Interviewer: What surface does this minibinder cover on its target, an ester cyclase from unclassified Acidobacteriota?

The target sequence is: MLDSVTRRRRTILMSAENKAIVRRLYGEVWNGRRLEIVNEIISPSHALHDNNTPGSSIGPEHYKRTVTRFLTGFPDLRFSIEDVVAEEEKLAVSWNFSGTHKGKYMGISATNTKVSVDGITIHHIVNGKIMDSYVSWDALGMMQQLGAVPATGKAKDASAP

The 63-residue starting binder is: VTADDLRFYIAFIRRFIRNYLNDPDPGDDDREDYETYVHLLAKTQKALVRRVALDRARRRLGL

Modelled complex:
Amino acid sequence: MLDSVTRRRRTILMSAENKAIVRRLYGEVWNGRRLEIVNEIISPSHALHDNNTPGSSIGPEHYKRTVTRFLTGFPDLRFSIEDVVAEEEKLAVSWNFSGTHKGKYMGISATNTKVSVDGITIHHIVNGKIMDSYVSWDALGMMQQLGAVPATGKAKDASAP
Amino acid sequence: VTADDLRFYIAFIRRFIRNYLNDPDPGDDDREDYETYVHLLAKTQKALVRRVALDRARRRLGL
């Protein structure tokens, strides 16, 4: 049986290792466009839960498609990690997503508008693999910036019928 | 975010959904967007109901 000191040391080392995996996800995959890294750090059974979509999306191939869809809309996208809080196998990441709307995204043709959106993701990491991720982010705010929702006080005529 | 902002978004979402359902050969991206917009439609309709109720309460209180 491990004593409490040995368990605490393992927990500290696990948190440091898990923080490094999360930094690879944002730094190498999202910011570095290195989609092959997804296969190294995302579990084959990974479940992506997003507060703006129903259910969950499974596996590394879906994760890569998600990255690619955002890159199509925002080729210059960048995640900025604002804070990381780790506890055991879970990491909460506070991030900012920024980019310029240069391609089609969610049915909206390029507007050339710069967007900036905050979010939080909780990753569950076991044996060096991200097993699931829970994303909460301001999708309505992004859609407002893209013009699918008029900015407050700058209403366009939506009565076009 | 005003009630009119939410009404604009609902109208946009409904247009996308209608166009998707009329497309005989939609792509995988369009299918994923459709599923997302069906979810967002319900969420945005609830937000509109709350926004309208809040606006009514504020008018009663002079805020």

Designer: It covers mostly loops and the helices beside them. Binder helix 1 lies against a largely nonpolar patch including target Ile108, Leu140, Met143 and Val149. Helix 2 meets target Met106, Arg65, Arg69 and the loop from Asn51 to Pro54. All structures and binding outcomes here are computed predictions, not measurements.

Interviewer: The first step is p.Tyr37Met. Binder Tyr37 touches target Met106 and Met143 and hydrogen-bonds to the Met106 backbone. What happens?

Designer: The variant is expected to be a weaker binder, with no reliable placement on the target. Methionine has neither the ring nor the hydroxyl, and either loss may matter.

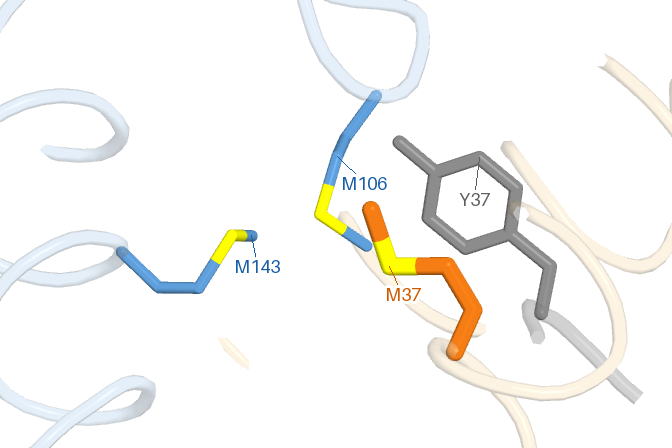
Substitution p.Tyr37Met, old side chain gray and new orange, with target Met106 and Met143 in blue. In every panel, a dashed line is a polar contact in that particular model; the discussion ignores those that don't recur across predictions.

Interviewer: What about p.His39Gly/p.Leu40His? Binder His39 hydrogen-bonds to the target's Asn51 backbone and rests on Asn52, Thr53 and Pro54, while binder Leu40 touches Asn52.

Designer: A weaker binder is expected, and its position is uncertain. Glycine probably uncovers the loop, but neither substitution can be blamed separately.

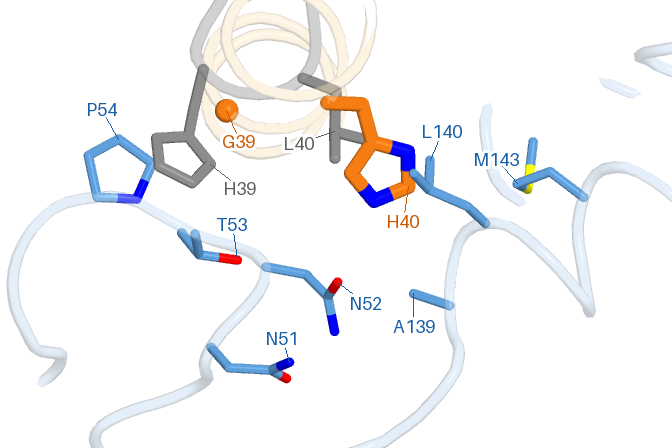
Substitutions p.His39Gly/p.Leu40His with target Asn51 through Pro54.

Interviewer: And p.Leu40Met alone, at that contact with target Asn52?

Designer: Predicted binding is about the same. Methionine only grazes target Asn52 and Met143, suggesting that close packing here is dispensable.

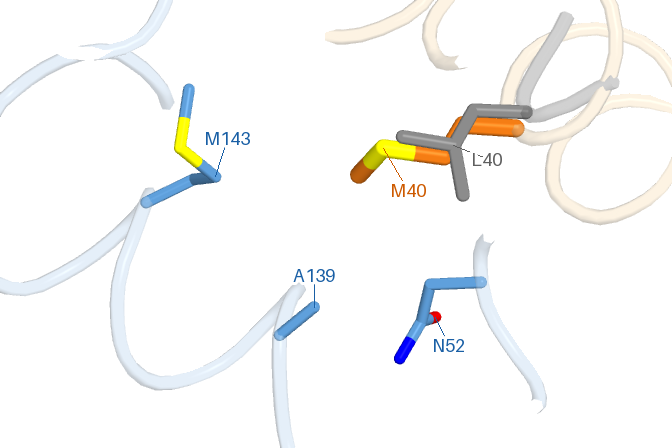
Substitution p.Leu40Met with target Asn52, Ala139 and Met143.

Interviewer: In helix 1, Tyr9 lies against target Leu140 and Met143. How does p.Tyr9Phe fare?

Designer: It is expected to bind similarly. Phenylalanine keeps only Met143, and elsewhere the binder loses packing against target Pro150 and Asn52 and a hydrogen bond to Asn51. The contacts don't explain why this costs so little.

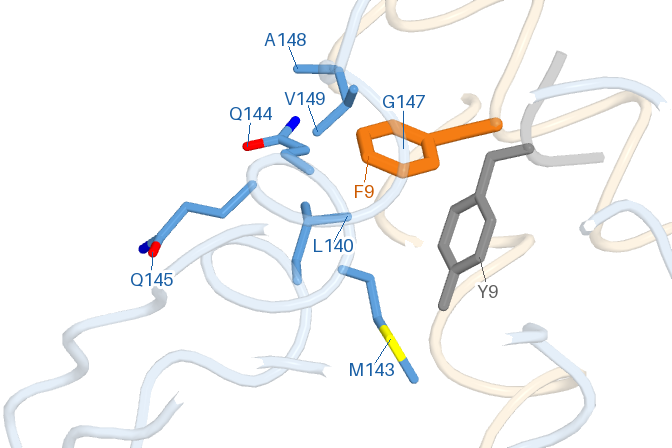
Substitution p.Tyr9Phe with target Leu140 and Met143.

Interviewer: Then p.Tyr9Phe/p.Tyr37Leu, changing both tyrosines that touch target Met143?

Designer: This is expected to be a weaker binder, with no dependable pose. Since p.Tyr9Phe alone is neutral, suspicion falls on position 37, which again loses its ring and hydroxyl.

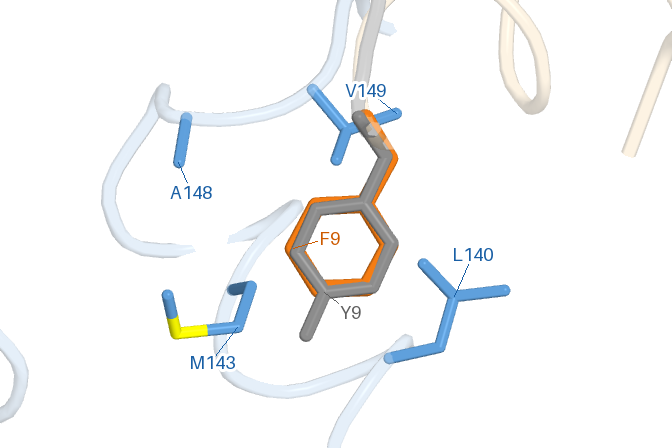
Substitution p.Tyr9Phe with target Leu140, Met143 and Val149.

Interviewer: Binder Asp5, in helix 1, touches target Val149. What does p.Asp5Ser do?

Designer: Expected binding hardly moves. Serine makes no lasting contact, so the original one probably adds little.

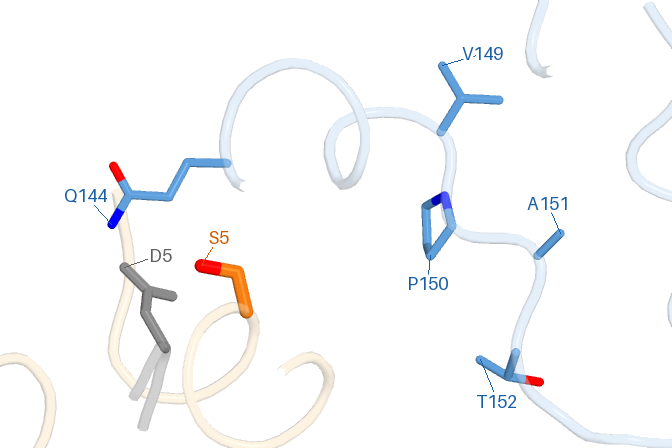
Substitution p.Asp5Ser with target Gln144 and Val149.

Interviewer: Along that helix, Phe12 sits against target Ile108 and Ala148. What about p.Phe12Val?

Designer: A far weaker binder is expected, and it cannot be placed with confidence. Valine is probably too short to span this nonpolar patch, and it also suits a helix less well.

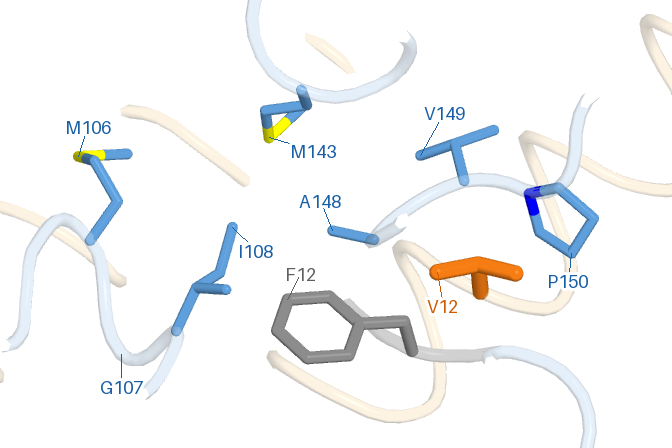
Substitution p.Phe12Val with target Ile108, Ala148 and Val149.

Interviewer: In helix 2, Asp33 forms a salt bridge with target Arg69 and touches Met106. And p.Asp33Glu?

Designer: That is expected to be a weaker binder, its pose unresolved. The charge is unchanged, so the extra length may fit poorly.

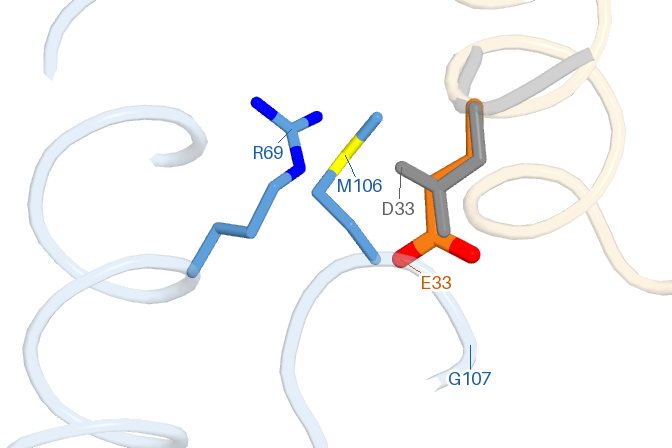
Substitution p.Asp33Glu with target Arg69, Met106 and Gly107.

Interviewer: Next is p.Val1Met/p.Thr36Ser. The binder's terminal Val1 brushes target Gln144, and Thr36 in helix 2 meets target Thr53 and Met106.

Designer: No real change in binding is predicted. Met1 lies against target Leu140 and Gln144, and Ser36 hydrogen-bonds to Thr53 but leaves Met106. Binder Phe8, Tyr9 and Leu40 also lose packing, so gains and losses may cancel.

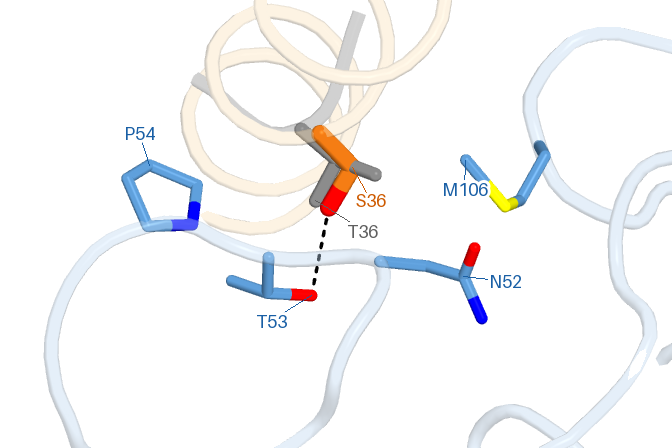
Substitution p.Thr36Ser with target Thr53 and Met106.

Interviewer: What about p.Thr36Leu/p.Leu40Ser, replacing that threonine and the leucine against target Asn52?

Designer: The pair is expected to give a weaker binder, so the start remains the running best. No trustworthy pose emerges. Leucine may fit badly or serine may be too small, but the effects cannot be separated.

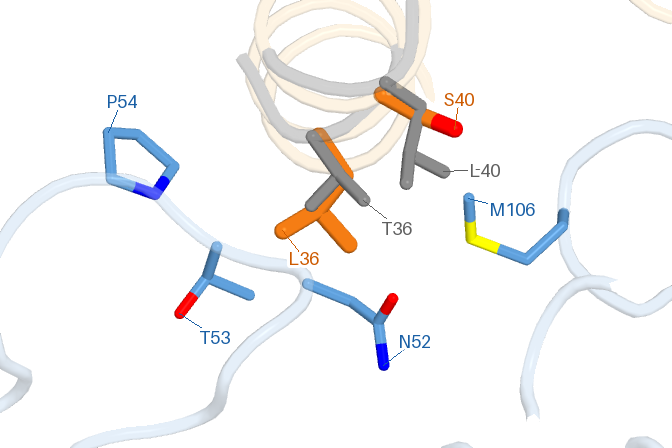
Substitutions p.Thr36Leu/p.Leu40Ser with target Asn52, Thr53 and Met106.

Interviewer: And p.Thr36Ile/p.Gly62Pro? Binder Thr36 touches target Thr53 and Met106, while Gly62, in the binder's tail, has no regular partner.

Designer: This is expected to be a stronger binder and becomes the running best. Ile36 keeps both contacts, and Pro62 makes no stable one. Isoleucine branches like threonine but is wholly nonpolar, which may suit Met106, though proline could also contribute.

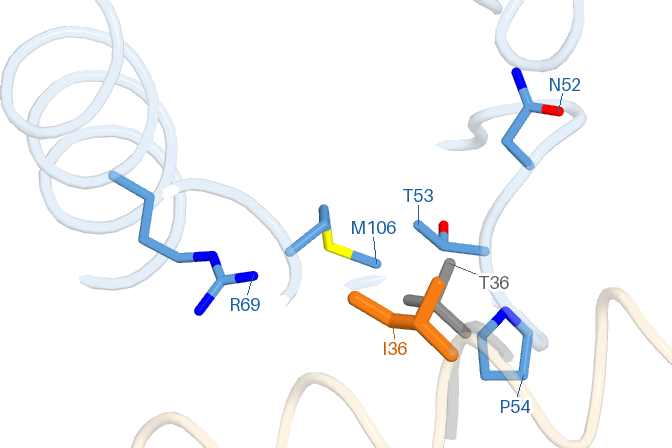
Substitution p.Thr36Ile with target Thr53 and Met106.

Interviewer: In that design, binder Phe12 touches target Ile108, Ala148 and Val149. What does p.Phe12Tyr do?

Designer: It is expected to be a much weaker binder. Tyrosine keeps only Ile108, and the binder shifts. Its Tyr9 trades target Val149 for Gln144, and its Phe8 leaves Pro150. The nonpolar patch probably accommodates a hydroxyl poorly.

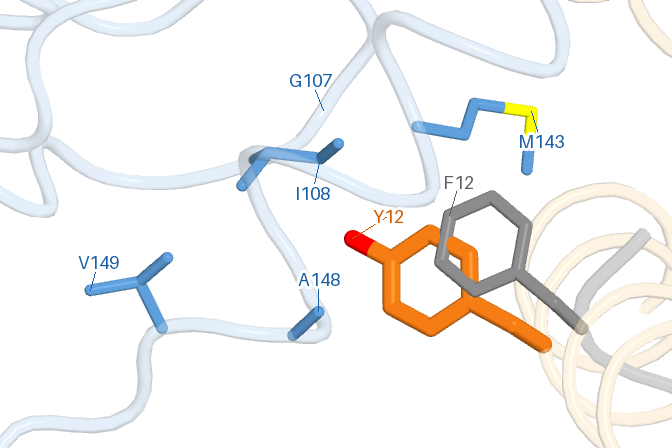
Substitution p.Phe12Tyr with target Ile108, Ala148 and Val149.

Interviewer: Phe8, in helix 1 of the running best, rests on target Pro150 and Thr152. How about p.Phe8Asn?

Designer: A stronger binder is expected, and the substitution carries forward. Asn8 touches just Pro150, so the contacts don't explain the gain. A small polar residue may simply suit this edge of the interface.

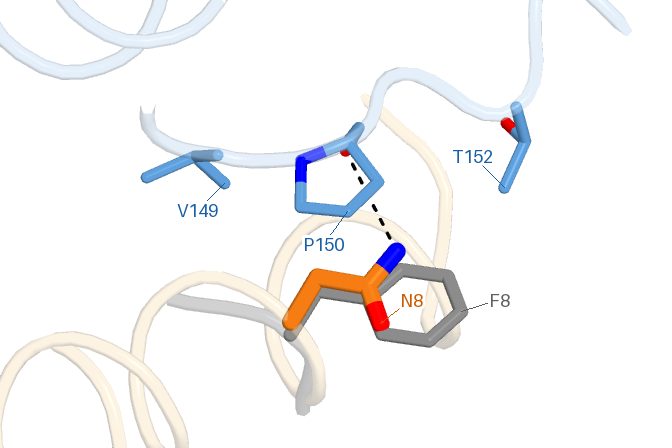
Substitution p.Phe8Asn with target Val149, Pro150 and Thr152.

Interviewer: What follows from p.Asp33Gly, at the aspartate that pairs with target Arg69 and touches Met106?

Designer: The result is expected to be a weaker binder. Glycine only skims Met106 and cannot pair with Arg69. Binder Asp29 and Glu32 also lose salt bridges to target Arg69 and Arg65, respectively. Given the glutamate result, aspartate's charge and reach may together organize this cluster.

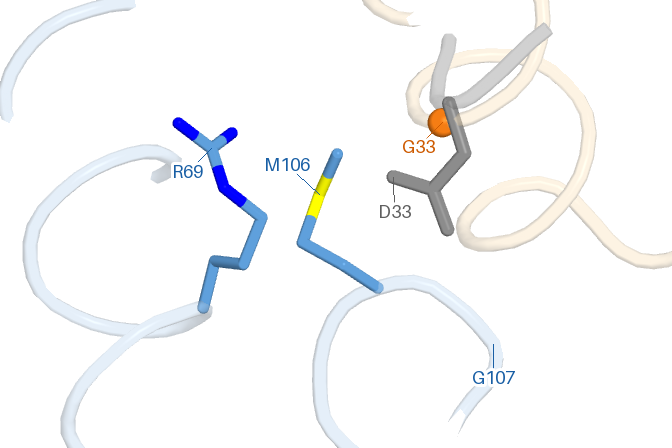
Substitution p.Asp33Gly with target Arg69, Met106 and Gly107.

Interviewer: Binder His39 now touches target Thr53 and Pro54. What about p.His39Tyr?

Designer: That is expected to be a stronger binder, making it the running best. Tyr39 keeps those contacts, adds target Asn52 and hydrogen-bonds to the Asn51 backbone. Histidine makes the same contacts in the starting design, so the larger ring may hold them more readily.

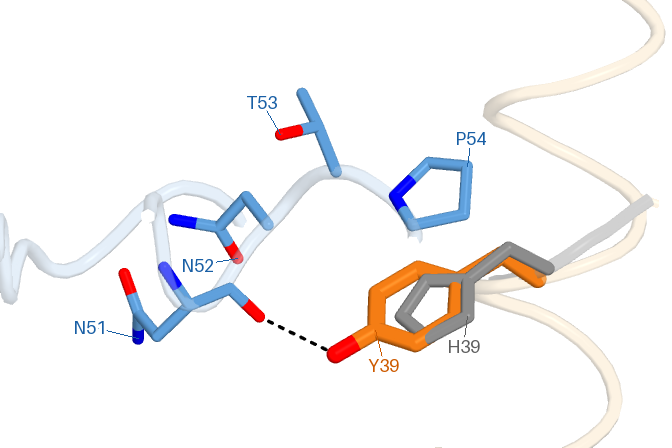
Substitution p.His39Tyr with target Asn51 through Pro54.

Interviewer: And p.Arg14Glu, at a helix 1 position without a persistent target contact?

Designer: Predicted binding stays level. Glutamate finds no steady partner either, which probably explains why reversing the charge matters little.

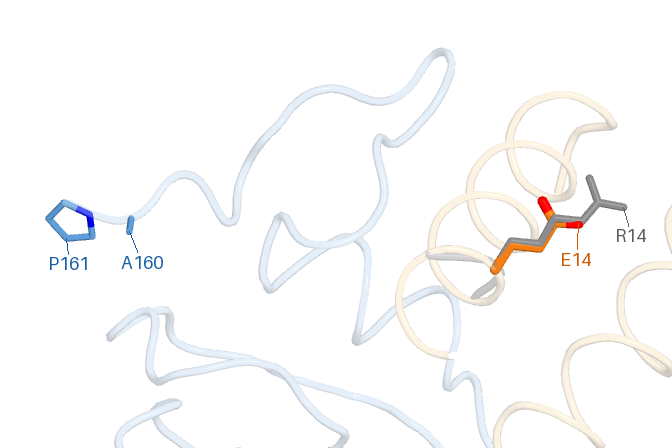
Substitution p.Arg14Glu with target Ala160 and Pro161.

Interviewer: Its neighbor Arg15 lightly brushes target Ala148. How does p.Arg15Lys fare?

Designer: It is expected to bind about as well, and the running best stands. Lysine loses that faint contact, apparently at little cost.

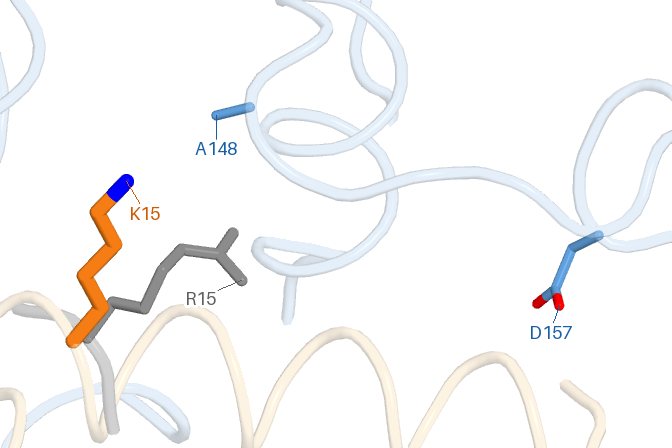
Substitution p.Arg15Lys with target Ala148 and Asp157.

Interviewer: Which design is best overall?

Designer: The one carrying p.Phe8Asn/p.Thr36Ile/p.His39Tyr/p.Gly62Pro. It is expected to be a far stronger binder than the start, and its interface is confidently modelled.

Its sequence is: VTADDLRNYIAFIRRFIRNYLNDPDPGDDDREDYEIYVYLLAKTQKALVRRVALDRARRRLPL

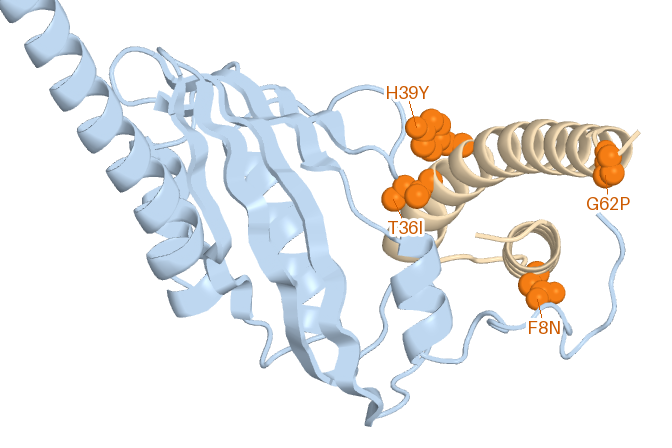
The whole final complex, target pale blue and binder pale orange, with side chains that differ from the start as orange spheres.

Interviewer: So what does this target want from a binder?

Designer: On helix 1, the predictions favor a large, nonpolar ring, Phe12, against target Ile108, Ala148 and Val149. Position 9 accepts tyrosine or phenylalanine. Position 8 prefers asparagine to phenylalanine, and in the final model it hydrogen-bonds to the target's Pro150 backbone.

On helix 2, they favor Asp33 in an acidic cluster with Asp29 and Glu32, facing target Arg65 and Arg69. Tyrosines at 37 and 39 combine packing with hydrogen bonds to the target backbone at Met106 and Asn51. Isoleucine appears to suit position 36, although its gain comes together with Pro62.

The predictions argue against shrinking Phe12 or giving it a hydroxyl, lengthening or removing the Asp33 side chain, and replacing Tyr37 with a nonaromatic residue such as methionine.